Varying a minibinder against a Bacillota sugar fermentation stimulation protein

The target is a sugar fermentation stimulation protein C-terminal domain-containing protein from Bacillota.

Target sequence, possibly one domain of the protein: MLNIMNFKLNKAVFVSEGKSRFICNILYEEEIFECYVPITCKLSSLLSLEGKEILIRETTKAAKRTKFTLFAVQNKNDYLIVDTGFANRIVNAILAKTKNNNLFYPEQIVENYKCDFYSATSKTLVEVKSVITTEQEVLLPNMKTQRAIIQLHNICSLLSKGYRAEYFIVAFAPQLEKVKVASKEKMGFLLKEFLNLGGKISCIRITLDESYNINCDKLDYIFV

Starting minibinder, 63 residues: KYLFLLEIDVNPEDNVIELILEVVEEEAVDTGGSYNAHAIIEIDDDGNVTTTVFWEEGEDIDL

Predicted structure:
């Protein structure tokens, strides 16, 4: 799994949303701090925030305004991870657990396409897409998809040239039970083409338990 | 070549502008790939303008 020792998670209490969706106010060690919220959607659209316990980390980027970055929010009996950029670290850890001789390296350029991970031994490209929801079902695409469409076109071209490819859908979604892909949307059509060309789709649900263990559960997906 | 996708949300009631910048490499040029950034532009009661930028993926780019 990812090296958790690179940063420490601390408990705090959510106080309020800031005037921007990217800033919230938190109570930590009896003081109020501004905290970076690292998602594009408005956090309150996902869950009720008043008085919630949160998990924070030290901000690793040199943003001087916010000492802390929001990592997760209490969600019933577990935590909803909201730092969705963490998806690549999770996939990297999954790939590291694969059999020996199948080494994957991040941010590799393959025939003028930059992929999230690549193994030259297996000629396999890996791409990662994150999803965040509190629902039991999600219908993809669930947001603007222009980048995903461009990526899938490039990956399908490489599959036609004898490369292998795996597309990870990483769901920060502790209640998620069903992933649906809209067949009539452009992304859904391209994912079907990807599969027909021999590509593999892996859907995983990420849960963060009360001991801060990250658990990955395989989910099935269906085209509708 | 680069394709820039910029989303701007203006909140005049709170004197805040939110920016979402995504740099998408349109051609297979080795430039380090895509970058995401969030930014906030605020105007205080004295008319002072402040800008805060949050970089994802930890890479600096020249804008």
């Amino acid at each position: 799994m990812l090296n958790i020792m690179n940063f420490k998670l601390n408990k705090a209490v959510f106080v309020s949303e800031g005037k921007s969706r990217f800033i919230c106010n938190i109570l930590y060690e009896e003081e109020i701090f501004e905290c970076y919220v690292p998602i594009t959607c408005k956090l309150s659209s996902l869950l009720s925030l008043e008085g919630k316990e949160i998990l924070i980390r030290e901000t690793t980027k040199a943003a001087k305004r916010t000492k802390f970055t929001l990592f997760a929010v209490q969600n019933k009996n577990d935590y909803l991870i909201v730092d969705t950029g963490f998806a690549n670290r999770i996939v990297n850890a999954i790939l590291a657990k694969t059999k020996n001789n199948n080494l994957f390296y991040p941010e590799q350029i393959v025939e003028n396409y930059k992929c999230d991970f690549y193994s030259a031994t297996s000629k396999t490209l890996v791409e990662v897409k994150s999803v965040i929801t509190t629902e039991q079902e999600v219908l993809l695409p669930n947001m603007k998809t222009q980048r995903a469409i461009i990526q899938l076109h490039n990956i399908c071209s490489l599959l036609s040239k004898g490369y292998r490819a795996e597309y990870f859908i990483v769901a920060f979604a502790p209640q998620l039970e069903k992933v649906k892909v809209a067949s009539k949307e452009k992304m859904g059509f391209l994912l079907k083409e990807f599969l027909n060309l021999g590509g593999k789709i892996s859907c995983i649900r990420i849960t963060l338990d009360e001991s801060y263990n990250i658990n990955c559960d395989k989910l099935d997906y269906i085209f509708v | 070549k680069y394709l820039f996708l910029l989303e701007i949300d203006v909140n005049p009631e709170d004197n805040v502008i939110e920016l979402i910048l995504e740099v998408v490499e349109e051609e297979a040029v080795d430039t380090g790939g895509s970058y995401n950034a969030h930014a906030i532009i605020e105007i205080d009661d004295d008319g002072n303008v402040t800008t805060t930028v949050f970089w994802e993926e930890g890479e600096d780019i020249d804008l």

Every structure and binding outcome here is a computed prediction, and none comes from an experiment.

Round 1 makes V16D/I40E in the starting binder, our current lead. Next to that lead, the variant is predicted to bind the target far worse. Binder V16 rests against target K19, and binder I40 sits among target S20, F22 and I23. With both replaced by acids, the binder cannot be placed reliably. Burying a charge beside F22 and I23 is a plausible cause, though the pair does not show which mutation matters more. The starting design stays.

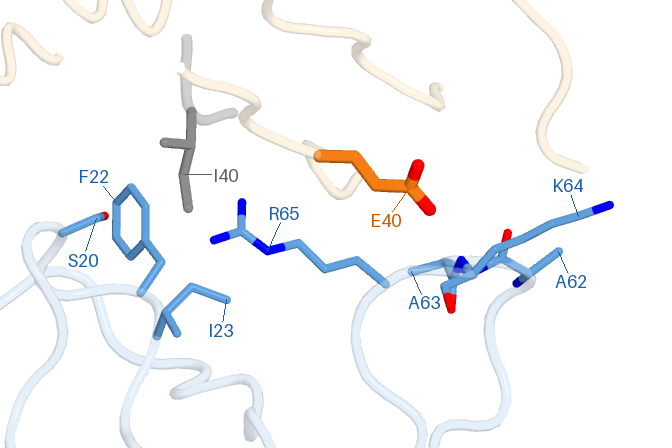
I40E laid onto the earlier pose, with the old side chain in gray, the new one in orange and target residues, including S20, F22, I23 and R65, in blue. These views use one predicted model apiece and draw its polar contacts as dashes; the description keeps to bonds found in a majority of the models.

Round 2 tries E22D/E59D, and the prediction flags little or no change in affinity. Both mutations shorten an acid by one carbon. On the binder's second strand, D22 forms a salt bridge with target R147, which E22 only grazes, while position 59 loses its faint contact with target K61. The new bridge brings no evident net benefit, and neither mutation is kept.

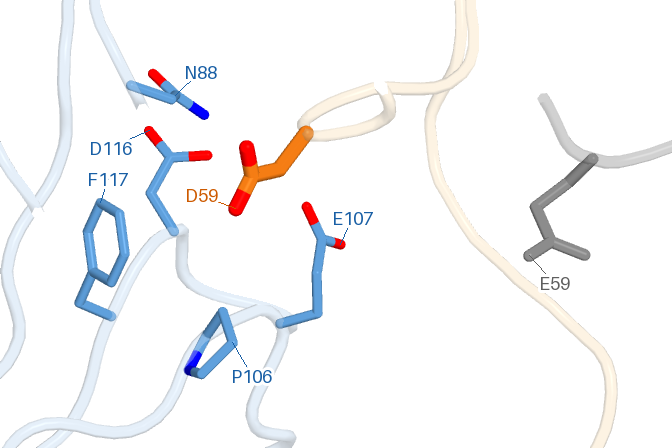
E59D with the old binder laid onto the new pose, showing target N88, P106, E107, D116 and F117.

Round 3 is D60E, which is expected to make a tighter binder than the current lead. On the binder's fifth strand, D60 pairs with target K61. The longer E60 instead hydrogen bonds to the backbone of the target's K64, R65 and T66, and to the T66 side chain. The pose shifts, and binder E7 and E27 gain salt bridges to target R21 and K114, respectively. The extra reach probably lets the carboxylate settle into this loop. D60E is carried forward.

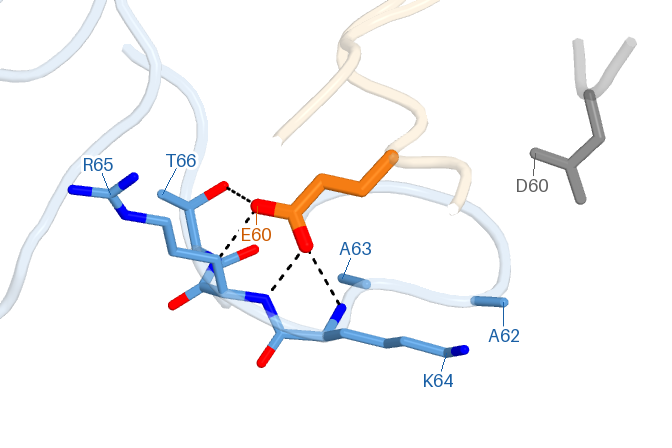
D60E with the old binder laid onto the new pose, beside target A62, A63, K64, R65 and T66.

Round 4 tests I40R, which the prediction classes as strongly affinity-reducing. The isoleucine on the binder's third strand fits against target S20, F22 and I23, and with arginine there, no dependable arrangement of the complex emerges. This time position 40 is changed alone. A long, charged side chain seems ill suited to this largely nonpolar patch, so I40 stays.

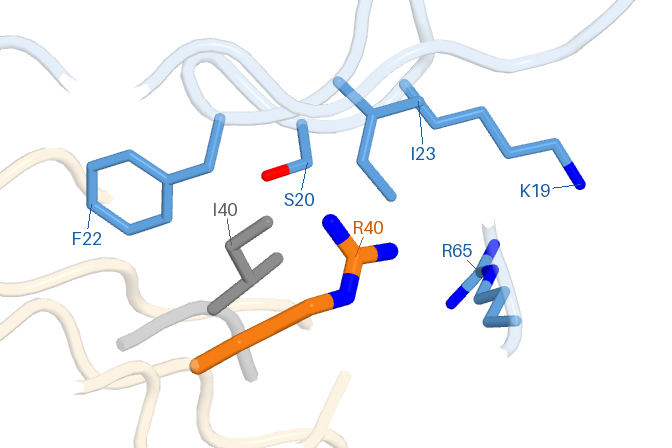
I40R with target K19, S20, F22, I23 and R65.

Round 5 brings E27V/G33M, and predicted binding strength is far lower than for the current lead. E27, in the binder's helix, pairs with target K114, while binder G33 lies in a loop that just brushes target R147 and Q151. The variant has no trustworthy pose. Valine cannot make the salt bridge, and methionine adds bulk where glycine leaves room and flexibility, so either could be responsible. Both are dropped.

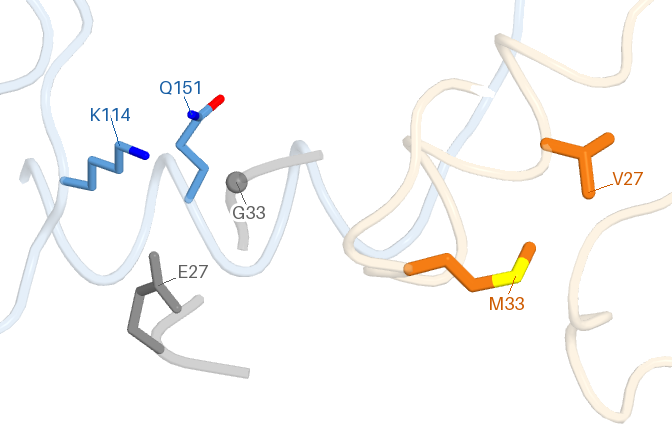
E27V/G33M laid onto the earlier pose, with target K114 and Q151.

Round 6 puts E18D/E59G in place, and the modelled binder outperforms the current lead. On the binder's second strand, D18 gives up the salt bridge that E18 makes with target R21, but still hydrogen bonds to target S20 and the R21 backbone. Binder G59 loses the glutamate's bridge to target K61. Elsewhere, binder V16 and H38 gain contact with target S20 and P38, respectively. The shorter acid may let the sheet sit closer, although neither mutation can be credited alone. Both join the lead.

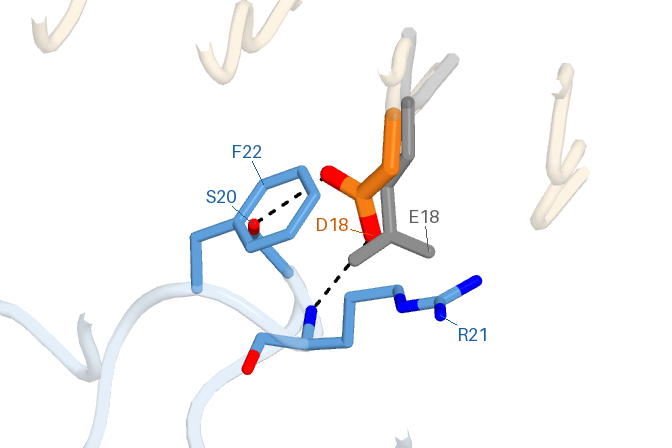
E18D with target S20, R21 and F22.

Round 7 restores the starting aspartate with E60D. Compared with the current lead, this variant is predicted to bind far worse. The pose shifts, and binder D60 ends up bridging target K129 and R147 while lying close to the like charges of target D116 and E127. Binder A28 and V29 lose their backbone hydrogen bonds to target R147. E60 has no stable contact in this lead's model, so the contacts explain the loss only partly, but the preference agrees with round 3. E60 stays.

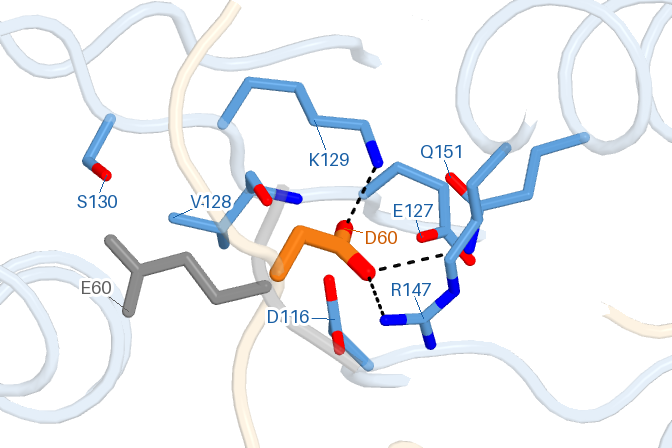
E60D with target residues including D116, E127, K129 and R147.

Round 8 tries G33Q/S34Q, and the prediction flags a loss of affinity. In the loop after the binder's helix, Q33 makes new hydrogen bonds to target Y113 and the K114 backbone, while Q34 leans on target R147 as the serine does. Farther away, binder F54 loses touch with target T66. The added bonds do not explain the result, and perhaps the loop needs glycine's freedom to bend. The lead is unchanged.

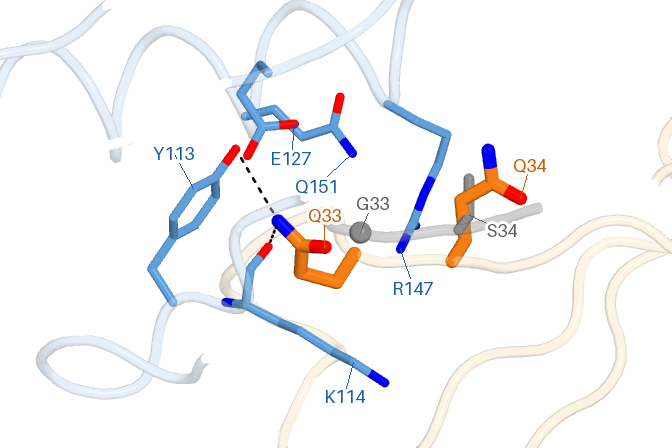
G33Q/S34Q with target Y113, K114, E127, R147 and Q151.

Round 9 is E7D/I40N, expected to give a looser binder than the current lead. Binder D7 keeps the salt bridge to target R21. Binder N40 hydrogen bonds to target S20 and R65 but gives up the isoleucine's contact with target F22 and I23. Losing that nonpolar fit is the likelier cause, in line with the other polar replacements at position 40, though E7D may contribute. Neither is kept.

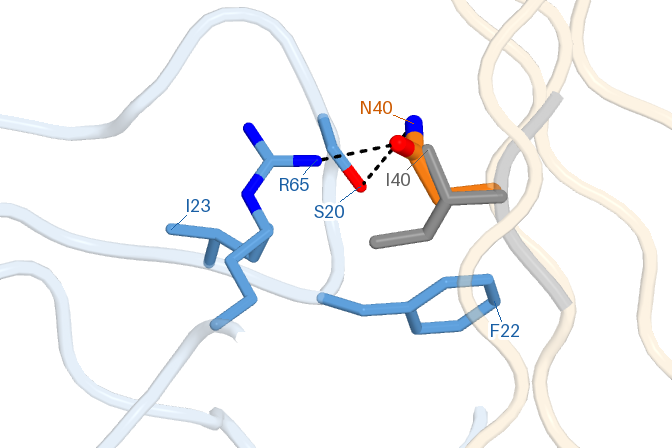
I40N with target S20, F22, I23 and R65.

Round 10 tests I20V, which is computed to be about affinity-neutral. On the binder's second strand, valine touches target F22 and T40 just as isoleucine does. Both are branched, nonpolar residues that suit a strand, and the extra carbon appears to matter little here. The lead retains I20.

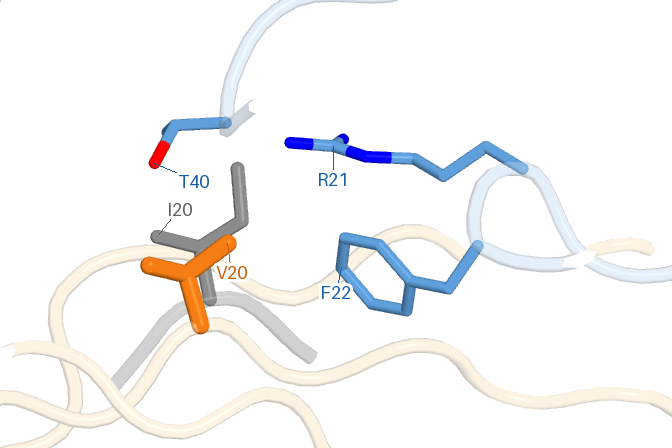
I20V with target R21, F22 and T40.

Round 11 brings A28D, and predicted binding strength is higher than for the current lead. In the binder's helix, A28 offers only a backbone hydrogen bond to target R147, whereas D28 reaches target K114 and forms a salt bridge. The pose shifts, binder T31 gains a backbone-to-backbone hydrogen bond with K114, and binder E22 pairs with target R147. Binder E27 lost its bridge to K114 in round 6, so the benefit may come from giving that lysine an acidic partner again. D28 is carried forward.

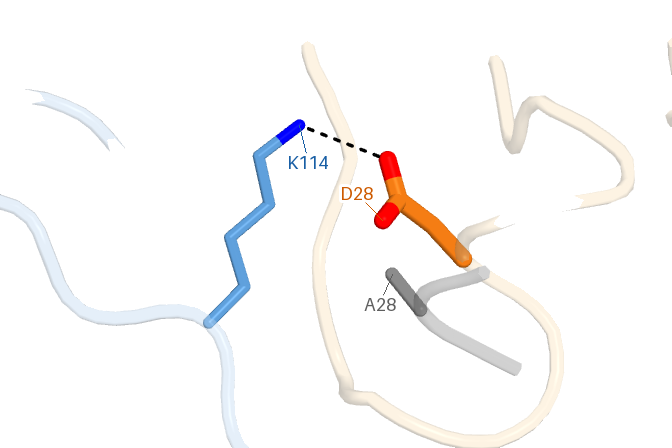
A28D with target K114.

With T31S/G59D in place for round 12, the modelled binder roughly matches the current lead. Binder S31 trades contact with target N112 for Y113 and K114, and keeps the backbone hydrogen bond to K114, which either side chain can support. Binder D59 lies against target K61, where the glycine only skims target T59 and T60. The lead does not change.

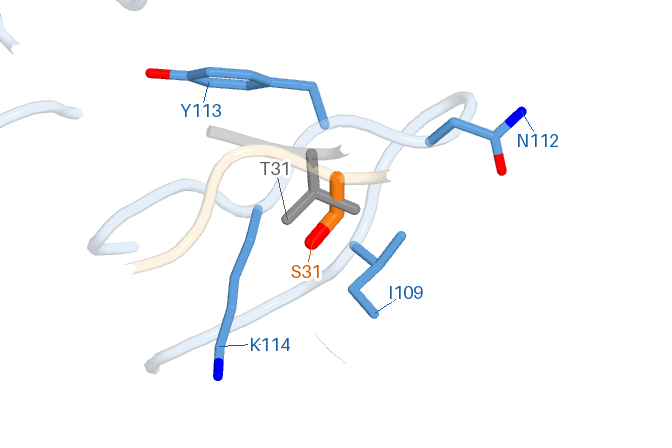
T31S with target I109, N112, Y113 and K114.

Round 13 combines T31S/N36D, and next to the current lead, the variant is predicted to bind about equally well. Binder S31 again holds the backbone bond to target K114, this time touching target I109. On the binder's third strand, D36 loses the asparagine's hydrogen bond to target R147, while the backbone of binder G32 picks one up. The bond from position 36 therefore looks dispensable. Neither mutation is kept.

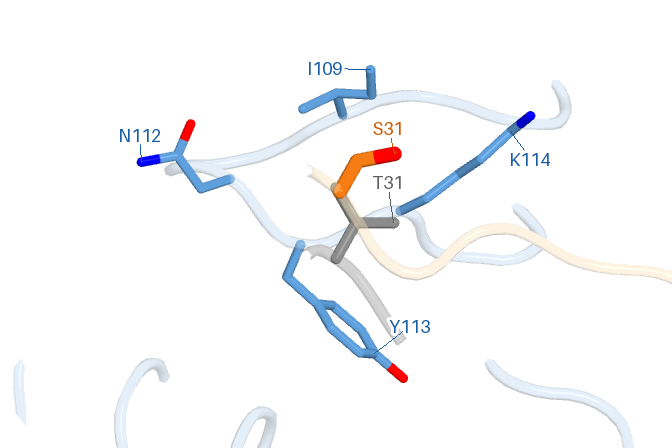
T31S, from the T31S/N36D variant, with target I109, N112, Y113 and K114.

Round 14 tries E42D, and the prediction flags essentially no effect on affinity. Either acid at this spot on the binder's third strand forms a salt bridge with target R65, whose long, flexible side chain can presumably absorb the difference in reach. The lead keeps E42.

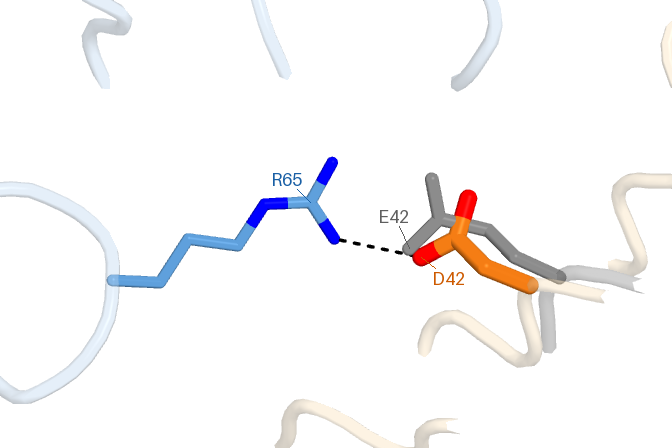
E42D with target R65.

Round 15 is N36I/W55G, expected to make the binder tighter than the current lead. Binder I36 gives up the hydrogen bond to target R147 and only grazes target T40 and M143. On the binder's fourth strand, G55 loses the backbone hydrogen bond that W55 makes with target Y36. These local losses do not explain the gain. Binder L6 and E22 now rest against target T145, so the interface may settle more favorably elsewhere. Both mutations are carried forward, with their separate effects unknown.

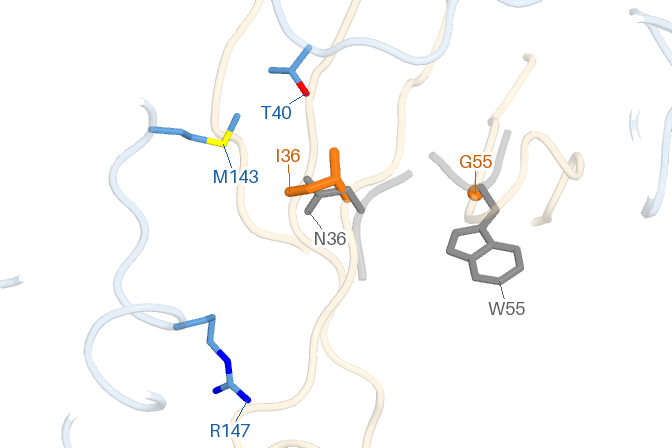
N36I/W55G with target T40, M143 and R147.

Round 16 tests E42W/F54Y, which the prediction classes as roughly affinity-neutral. Binder W42 exchanges the salt bridge with target R65 for close contact with target I23 and R65. Binder Y54 stays against target Y36 and adds a hydrogen bond to target T66, but leaves I23, and binder T52 loses its hydrogen bond to R65. Gains and losses may simply cancel, and the lead stays as it is.

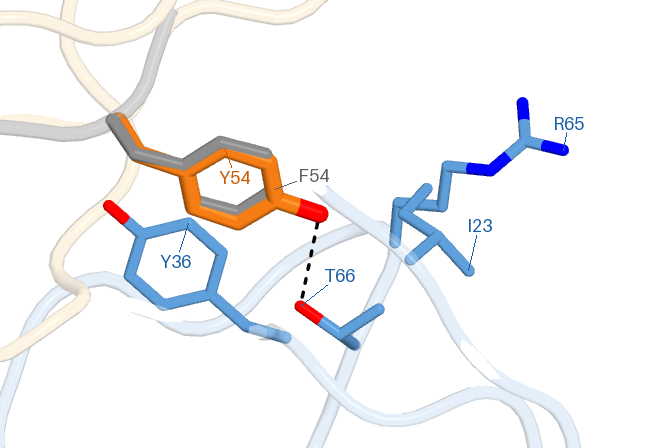
F54Y with target I23, Y36, R65 and T66.

Round 17 brings D28P/E57I, and predicted binding strength is lower than for the current lead. Binder P28 loses both the salt bridge to target K114 and the backbone hydrogen bond to target R147 that D28 makes in this lead. Binder I57, in a loop, keeps its backbone bond to target R57. That makes the proline the likelier cause, especially as it can distort a helix, but it is not tested alone. Both are dropped.

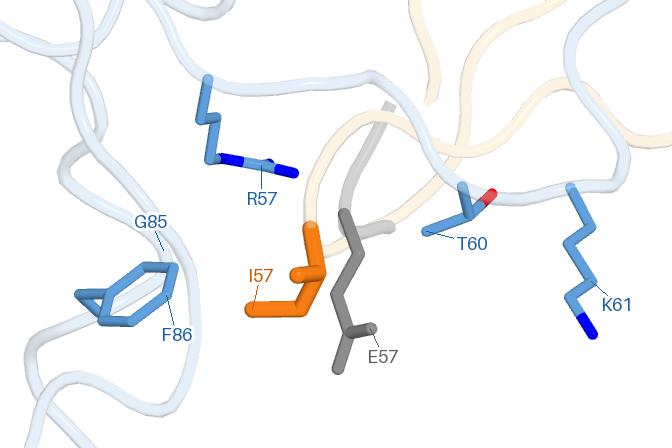
E57I with target R57, T60, K61, G85 and F86.

With D18H in place for round 18, the modelled binder falls far short of the current lead. Binder H18 still hydrogen bonds to target S20 and now touches target K19, but it loses the bond to the target's R21 backbone and the close fit along S20, R21 and F22. Binder D9 also loses its salt bridges to target R21 and K42. A bulkier, mostly neutral ring apparently cannot stand in for a small carboxylate against this loop. D18 stays.

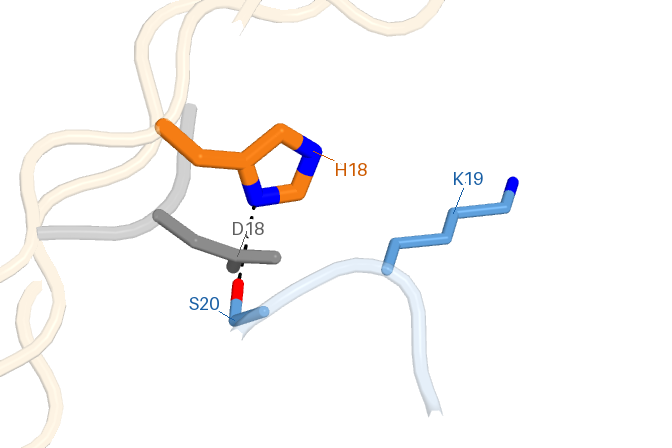
D18H with the old binder laid onto the new pose, beside target K19 and S20.

The best design overall is the lead from round 15, carrying E18D/A28D/N36I/W55G/E59G/D60E. It is predicted to bind far better than the starting design, and its interface is modelled with confidence.

Final sequence: KYLFLLEIDVNPEDNVIDLILEVVEEEDVDTGGSYIAHAIIEIDDDGNVTTTVFGEEGGEIDL

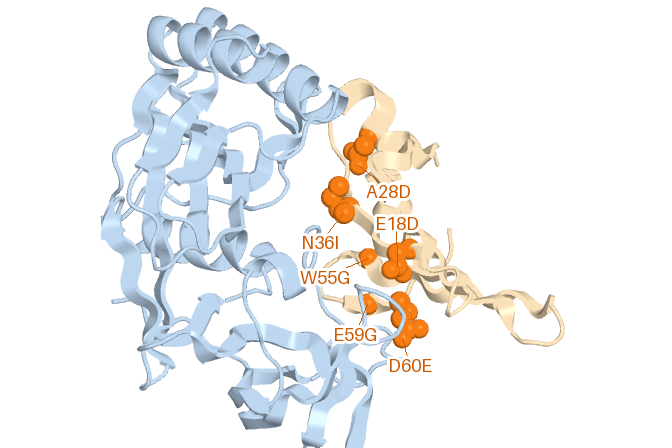
The whole final complex, with the target in pale blue, the binder in pale orange and the side chains that differ from the start as orange spheres.

The predictions favor a binder that covers the target's F22, I23 and Y36 with nonpolar and aromatic side chains, here binder I20, H38, I40 and F54. Isoleucine is preferred at position 40, where every variant with a charged or polar replacement fares worse. Position 20 accepts valine, and position 54 accepts tyrosine, at least alongside E42W.

Around that core, the predictions favor acids of the right length facing the target's basic surface. On the binder, that means a short aspartate at 18 for the target's S20 and R21, an aspartate at 28 for target K114, and a longer glutamate at 60 for the target loop from K64 to T66. Binder E7 and D9 pair with target R21, and either acid at binder position 42 serves target R65. The binder's helix and the loop after it hold target K114, R147 and Q151 largely through backbone hydrogen bonds, with threonine or serine tolerated at 31. Binder I36, G55 and G59 make little direct contact and arrive in paired mutations, so they are weaker guides.

The changes to avoid, on these predictions, are charge or polarity at binder position 40, histidine at 18 and aspartate at 60. Proline at 28 and larger residues in place of G33 also look risky, though each appears only with another mutation. An added hydrogen bond or salt bridge does not by itself improve predicted binding, so judge it by what the rest of the interface gives up.